Client: My target is the ligand-binding protein SH3 from the Burkholderia cepacia complex: MNYVVTKPHRSEYPNPIRLNKGDPFVIGEKDQGPEGWDNWFFCTAPGQAGGWVPLQVIERLADGTGRALEDYTARELDVDAGETLIGFRILNGWVWCERLSCDDAGWVPLRNLEADGE

My starting antibody Fv is: VH: EVQLVESGGGLVQPGGSLRLSCAASGFTSKSKMDNWVRQAPGKGLEWVSYISYSSGTIYYADSVKGRFTISRDNAKNSLYLQMNSLRAEDTAVYYCAREGLIYVDTYYSNSLLYWGQGTLVTVSS VL: DIVMTQSPLSLPVTPGEPASISCRSSQSYSLGGLSRIYDWYLQKPGQSPQLLIYLNSYNLSGVPDRFSGSGSGTDFTLKISRVEAEDVGVYYCMQSKFTYTFGQGTRLEIK

Computed backbone of the complex, before any changes:
Amino acid sequence: MNYVVTKPHRSEYPNPIRLNKGDPFVIGEKDQGPEGWDNWFFCTAPGQAGGWVPLQVIERLADGTGRALEDYTARELDVDAGETLIGFRILNGWVWCERLSCDDAGWVPLRNLEADGE
Amino acid sequence: EVQLVESGGGLVQPGGSLRLSCAASGFTSKSKMDNWVRQAPGKGLEWVSYISYSSGTIYYADSVKGRFTISRDNAKNSLYLQMNSLRAEDTAVYYCAREGLIYVDTYYSNSLLYWGQGTLVTVSS
Amino acid sequence: DIVMTQSPLSLPVTPGEPASISCRSSQSYSLGGLSRIYDWYLQKPGQSPQLLIYLNSYNLSGVPDRFSGSGSGTDFTLKISRVEAEDVGVYYCMQSKFTYTFGQGTRLEIK
């Protein structure tokens, strides 16, 4: 899916959480933010500062902790208005995007994007 | 229904030029990313070039970069490939192909859903 | 650059028997949905390529259930449970992470 950035976005987390499939983590608070970002949880993993993890990646264990269902990172992509990006997946109001000009990728809020040719 | 039709193929000498066209019809979506894909006689498929609907994003395979230019005219629903400095290894059937937007289980498909019939380019002295 | 390697390159099959085609990517992707960037295409004799399988494992509408795609990491497989005469052609795997890269093709023939 081709996107054009309509509003700039800057990452707030310099050390985004990174999980491999099967990794354990502590499930924290659910995001209470704007509509379209429901089902994000702030999680902490050994040796990491923590970050937001989508419900789709979380397996809740009997002891109340989490296990990663897939490889995941909370890395966000810094983008400026007018840039074009390729989107691959939408999770809970965020799109995993890549720049075609280089191997730079990360999550971008869907509301900062518009489909190219729309 | 939806259709892509290539034209402009033919016989050309090495170092020559050709311009291919692809006419599109029956498509209702504005989000249309178009591609050229080629197939040398008896060989496999090779992606050649990509252009976004707005023409804001354009890419070429290394084998054609600097010699081929992709363009489009959205008012005419047409895609073009200008081929300059042609070589014998450019001999192929050239297909235009268009991405189809398919969204399943949180994923976008970037698949080449629509293909034309192809036009033959022969580069021979 | 990503290289897609298919095996076998030639596949003679008796009608009614299963067939399996392997595709290996030179790189593995797992983040952000890049684990699901692999397609399978069929080019029947004298025809243009046509999409069969997208997102690793989804059959395009109209593709028979005897076709199935699977795989993860670097290894992907197309299976045909019972080969029919209409399945003859060249099968290509393709990845779509950064533009498109096709495998070499597998020629399926009835023996």
């Amino acid at each position: 899916m081709n996107y054009v950035v309509t509003k700039p976005h800057r990452s707030e987390y310099p050390n985004p959480i990174r999980l491999n499939k099967g990794d354990p983590f502590v499930i924290g608070e659910k995001d209470q933010g704007p509509e379209g970002w429901d089902n994000w949880f702030f999680c902490t993993a050994p040796g990491q500062a923590g970050g937001w993890v989508p419900l789709q990646v979380i397996e809740r264990l009997a002891d109340g902790t989490g296990r990663a269902l897939e490889d995941y990172t909370a890395r966000e992509l810094d983008v400026d208005a007018g840039e074009t990006l390729i989107g691959f997946r939408i999770l809970n109001g965020w799109v995993w995007c890549e720049r075609l000009s280089c191997d730079d990728a990360g999550w971008v809020p869907l509301r900062n994007l518009e489909a190219d040719g729309e | 229904e939806v259709q892509l039709v290539e034209s402009g193929g033919g016989l050309v000498q090495p170092g020559g030029s050709l311009r291919l066209s692809c006419a599109a019809s029956g498509f209702t979506s504005k989000s249309k990313m178009d591609n050229w894909v080629r197939q040398a006689p008896g060989k496999g498929l090779e992606w050649v070039s990509y252009i976004s609907y707005s023409s804001g994003t354009i890419y070429y395979a290394d084998s054609v970069k600097g010699r081929f230019t992709i363009s489009r005219d959205n008012a005419k629903n047409s895609l073009y490939l200008q081929m300059n400095s042609l070589r014998a290894e450019d001999t192929a059937v050239y297909y235009c192909a268009r991405e189809g937007l398919i969204y399943v289980d949180t994923y976008y498909s970037n698949s080449l859903l629509y293909w034309g019939q192809g036009t033959l380019v022969t580069v021979s002295s | 650059d990503i290289v897609m390697t298919q095996s076998p390159l030639s596949l003679p099959v008796t009608p009614g028997e299963p067939a399996s085609i392997s595709c290996r990517s030179s790189q593995s992707y797992s983040l952000g949905g890049l684990s699901r960037i692999y397609d399978w295409y069929l080019q029947k004799p004298g025809q243009s390529p046509q999409l069969l399988i997208y997102l690793n494992s989804y059959n395009l509408s109209g593709v028979p259930d005897r076709f199935s795609g699977s795989g993860s990491g670097t290894d992907f497989t197309l299976k045909i449970s019972r080969v029919e005469a209409e399945d003859v052609g060249v099968y290509y795997c393709m990845q779509s992470k950064f533009t498109y890269t096709f495998g070499q093709g597998t020629r399926l023939e009835i023996k």

Where does it sit?

Consultant: All structures and binding effects here are computed, not measured, and numbering runs sequentially along each chain. Heavy-chain CDR-H3 lies along the target's F88 to L91 strand and reaches its N-terminus, while CDR-H1 meets its C-terminus. Light-chain CDR-L1 covers target D71 to T73, and CDR-L3 faces target E98, L100 and D103.

Client: Is binding preserved with heavy-chain S31K and Y108L?

Consultant: Preserved and improved, the prediction says, so this becomes the incumbent. In CDR-H3, leucine gives up tyrosine's contacts with target M1 and Y3, but keeps the backbone hydrogen bond to F88 and packs against G87, F88 and I90. In CDR-H1, lysine trades serine's hydrogen bonds for packing on target G117 and E118 and a backbone bond to E118. Either replacement could account for the gain.

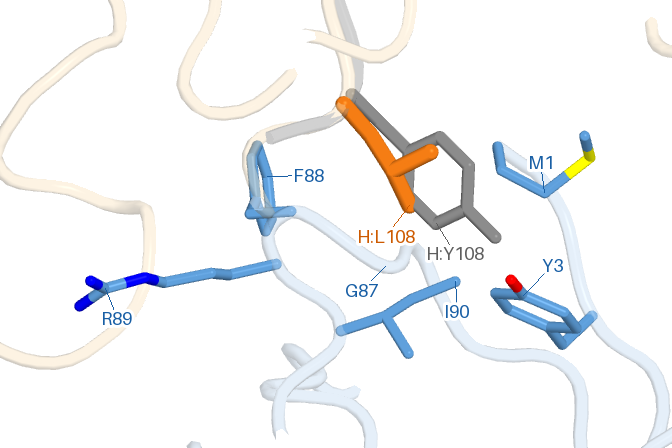
Heavy-chain Y108L beside target G87, F88 and I90, with the old side chain gray, the new one orange and target residues blue. Only one of the repeated predictions is pictured each time, with dashes for its possible hydrogen bonds; the text counts only contacts that most of the models share.

Client: Do heavy-chain L108Y and light-chain K97H disrupt association?

Consultant: Yes, severely in the prediction, which finds no reliable pose. Light-chain K97 forms salt bridges with target E98 and D103, and a mostly neutral histidine would be a poor substitute, though the returning tyrosine may also matter.

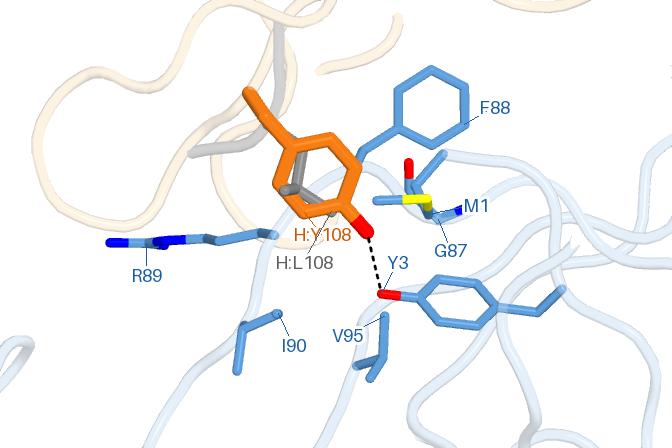
Heavy-chain L108Y with target M1, Y3, F88 and I90.

Client: Heavy-chain Y50I and Y107F: good idea or bad?

Consultant: Neither, really. Predicted binding holds steady, and the incumbent stays. Isoleucine loses the hydrogen bond to target N2, and phenylalanine loses the one to target R89 while still packing against it. Both hydroxyls seem dispensable in this pairing.

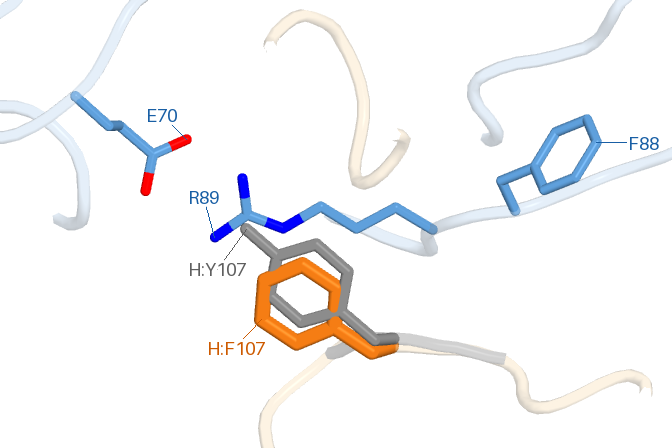
Heavy-chain Y107F near target F88 and R89.

Client: Are heavy-chain Y50N and light-chain G32D worth it?

Consultant: Probably not; binding is predicted to fall sharply. Neither new residue holds a target contact. CDR-L1 also appears to shift, with light-chain S30 leaving target D71 and light-chain L34 meeting target W96 and W107. Since the previous step tolerates losing the N2 bond, I suspect the replaced glycine.

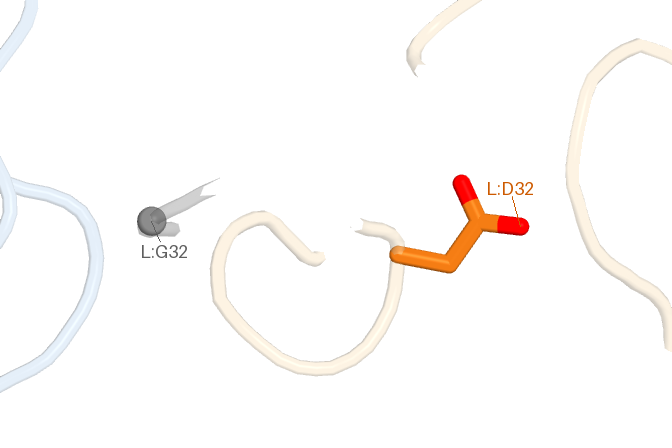
Light-chain G32D, with the old binder laid onto the new pose and no target residue close enough to draw.

Client: Would heavy-chain S29A with light-chain G32F be preferred over the incumbent?

Consultant: No, the incumbent is predicted to bind far better. Alanine drops serine's hydrogen bond to target E118. Phenylalanine packs on target R18 and T73, where glycine only grazes the surface, but its light-chain neighbors S30 and L31 lose packing. The ring may be displacing its own loop.

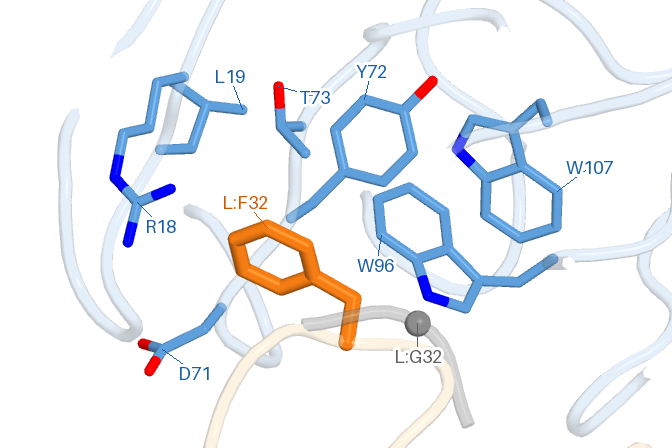
Light-chain G32F among target R18, T73 and W96.

Client: Do heavy-chain Y103Q and light-chain S30A make the binder less effective?

Consultant: Yes, less effective in the model. Glutamine hardly reaches target I90, which the tyrosine packs against, and alanine stays against target D71 without serine's hydrogen bond. Either loss could contribute.

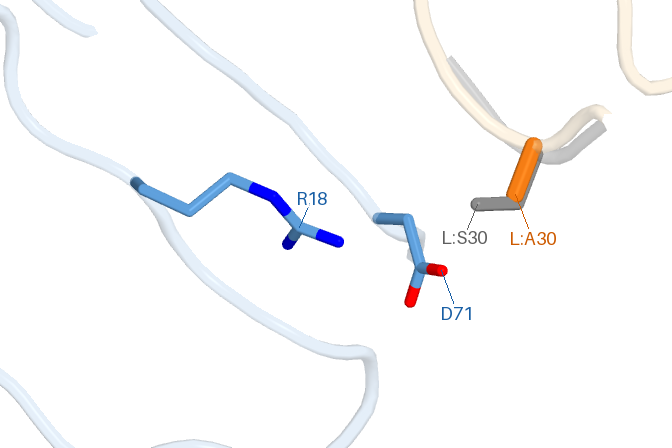
Light-chain S30A near target R18 and D71.

Client: Does binding survive heavy-chain L108Y with light-chain L34S?

Consultant: It is predicted to be greatly reduced, with no dependable pose. Both leucines pack on target F88, and serine would remove part of that hydrophobic cover. This tyrosine features in both steps that lose the pose, yet the starting design accommodates it, so I can't blame it alone.

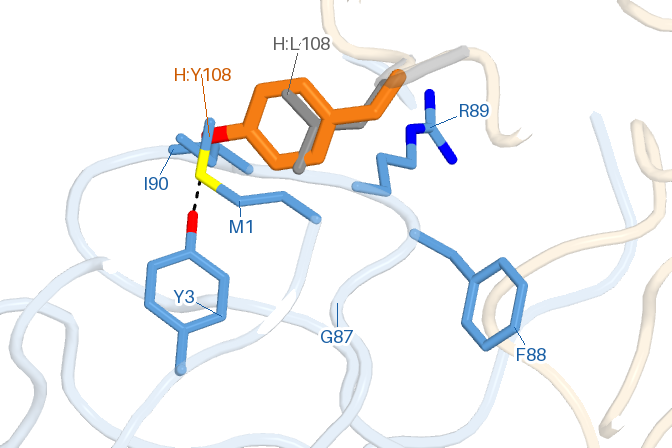
Heavy-chain L108Y with target G87, F88 and I90.

Client: Do heavy-chain Y59I and T106N disrupt association?

Consultant: Yes, predicted association weakens. Isoleucine loses tyrosine's hydrogen bond to the backbone of target L100. Asparagine keeps the backbone bond to target I90 and the packing on L91, but loses threonine's bond to R89.

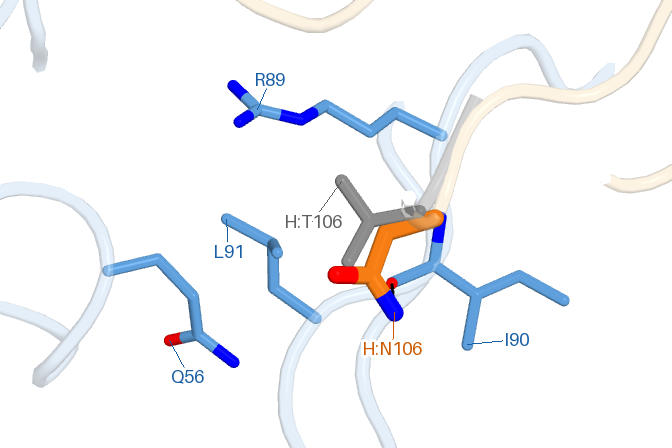
Heavy-chain T106N beside target R89, I90 and L91.

Client: Good idea or bad: heavy-chain K32Y and E99R?

Consultant: Good idea; predicted affinity rises, and this is the new incumbent. Tyrosine gives up lysine's hydrogen bond to the backbone of target E118, and arginine supplies one where glutamate has no steady contact. E118 is acidic and ends the chain, so a positive charge nearby plausibly suits it, though the two replacements aren't separated.

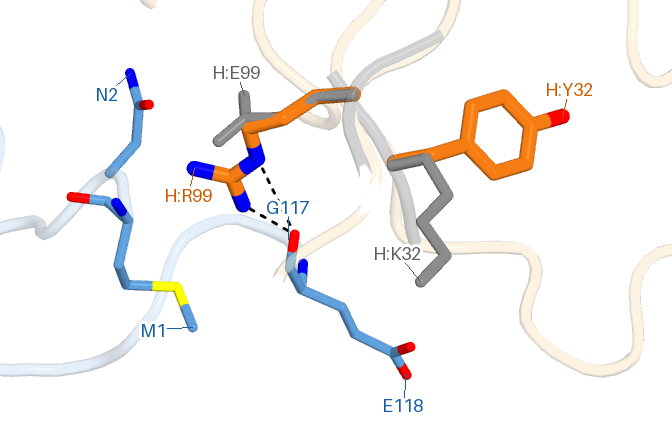
Heavy-chain E99R and K32Y near target N2 and E118.

Client: Is it worth trying heavy-chain L101I and L108P?

Consultant: Probably not, as a steep fall in binding is expected. Isoleucine keeps target E118 but loses M1. Proline still touches target F88, but loses I90 and the backbone bond to F88. Having no amide hydrogen, it likely pairs poorly with the target strand.

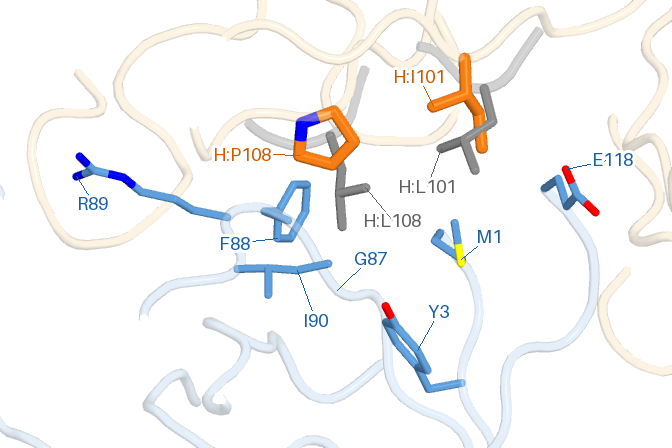
Heavy-chain L108P and L101I with target M1, F88, I90 and E118.

Client: Would heavy-chain Y59A with T106Q be preferred?

Consultant: No; neither design is predicted to bind better, so the incumbent stands. Alanine removes what is by now only a glancing contact with target L100. Glutamine keeps the target I90 backbone bond and L91 packing, and adds packing on Q56. Like asparagine, it loses the bond to target R89, so that loss alone probably doesn't explain the earlier decline.

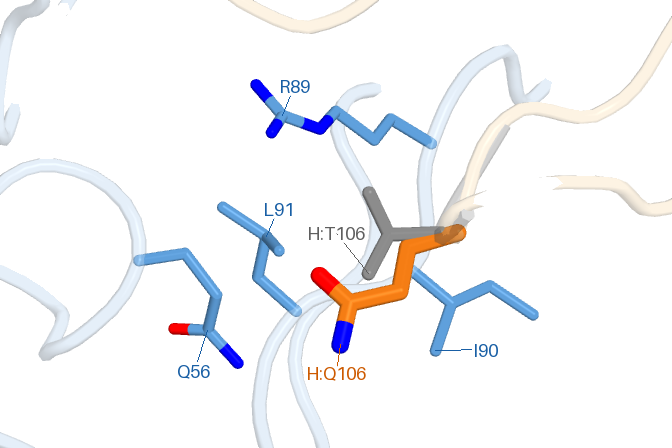
Heavy-chain T106Q near target Q56, I90 and L91.

Client: Do heavy-chain L101K and light-chain L31D render it less effective?

Consultant: Yes, much less, by prediction. Lysine loses target M1 and scarcely meets E118. Aspartate gains a salt bridge to target R18 and keeps T73 and W96, but loses leucine's packing on D71 and Y72. The charge pair apparently can't repay the packing both leucines provide.

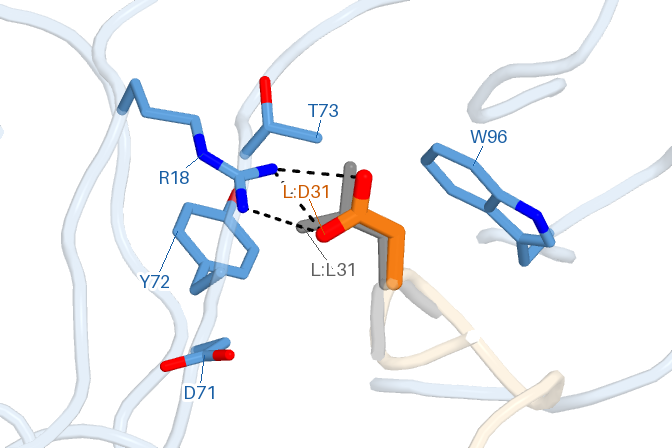
Light-chain L31D among target R18, D71, T73 and W96.

Client: Is binding preserved with light-chain N56V and F98K?

Consultant: Preserved and improved in the model, making this the incumbent. Lysine retains phenylalanine's packing on target I86 and L100, and adds salt bridges to E98 and D103 and hydrogen bonds to the backbone of target R99 and C102. Its long stem and charged tip suit a hydrophobic patch edged with acids. It is the likelier contributor, since position 56 in CDR-L2 has no steady contact before or after.

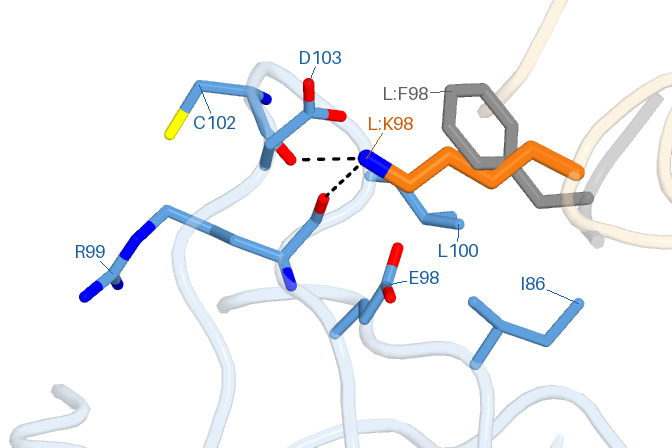
Light-chain F98K with target I86, E98, L100 and D103.

Client: Do heavy-chain Y50R and Y103W disrupt association?

Consultant: Yes, association is predicted to suffer. Arginine keeps the bond to target N2 and tryptophan still packs on target I90, so their own contacts don't explain it. Heavy-chain M33 and R99 both lose contact with N2, which may reflect crowding.

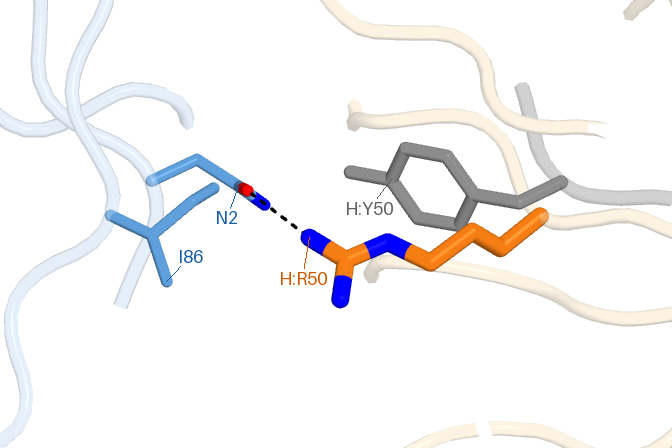
Heavy-chain Y50R near target N2 and I86.

Client: Light-chain S30R and K98Y: good idea or bad?

Consultant: Bad idea; modelled binding drops. Arginine touches target D71 but forms no salt bridge to replace serine's hydrogen bond. Tyrosine only brushes target E98 and L100, giving up all of lysine's polar contacts, which supports the case for a positive charge there.

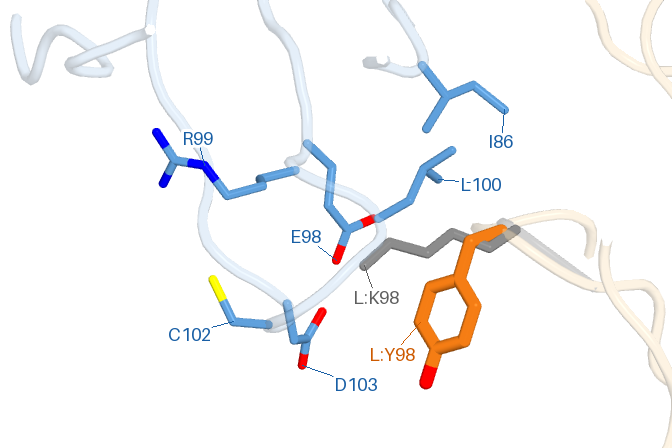
Light-chain K98Y with target E98, L100 and D103.

Client: What about heavy-chain Y103F and light-chain G32E? Worth it?

Consultant: Probably not; weaker binding is expected. Phenylalanine keeps the packing on target I90. Glutamate gains a salt bridge to target R89 and packs on Y72, W96 and W107, but sits close to the like-charged E70. That repulsion, or losing glycine's flexibility, may outweigh the gains.

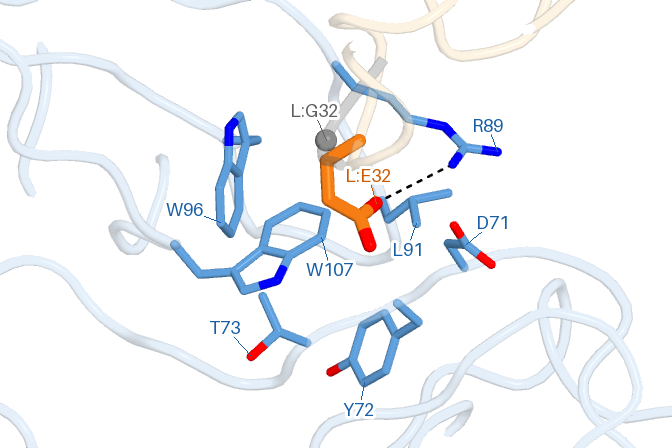
Light-chain G32E among target Y72, R89, W96 and W107.

Client: Which design comes out best overall?

Consultant: The one carrying heavy-chain S31K, K32Y, E99R and Y108L with light-chain N56V and F98K. It is predicted to bind far better than the start, with a confidently modelled interface: VH: EVQLVESGGGLVQPGGSLRLSCAASGFTSKKYMDNWVRQAPGKGLEWVSYISYSSGTIYYADSVKGRFTISRDNAKNSLYLQMNSLRAEDTAVYYCARRGLIYVDTYLSNSLLYWGQGTLVTVSS VL: DIVMTQSPLSLPVTPGEPASISCRSSQSYSLGGLSRIYDWYLQKPGQSPQLLIYLVSYNLSGVPDRFSGSGSGTDFTLKISRVEAEDVGVYYCMQSKKTYTFGQGTRLEIK

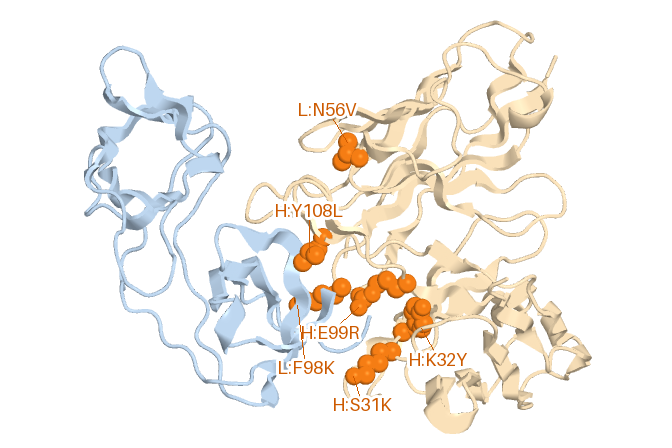
The final complex, with the target pale blue, the binder pale orange and side chains that differ from the start as orange spheres.

Client: So what does this target want?

Consultant: The predictions favor backbone pairing of heavy-chain 106 and 108 with target I90 and F88, with leucine at heavy-chain 108 and light-chain 34 covering F88. They also favor leucine at heavy-chain 101 against target M1, and at light-chain 31 against target D71 to T73 and W96.

The acidic patches appear to want positive partners: light-chain K97 and K98 at target E98 and D103, and heavy-chain R99, which ends up in a salt bridge with target E118. Light-chain S30 and G32 and heavy-chain Y103 look best left alone, since every step changing them fares worse, while heavy-chain 59, 106 and 107 tolerate some replacements.

Because the replacements come in pairs, individual roles remain inferences. Still, the predictions argue against proline in the strand pairing, charged or small polar residues in place of the packing leucines, and removing either CDR-L3 lysine.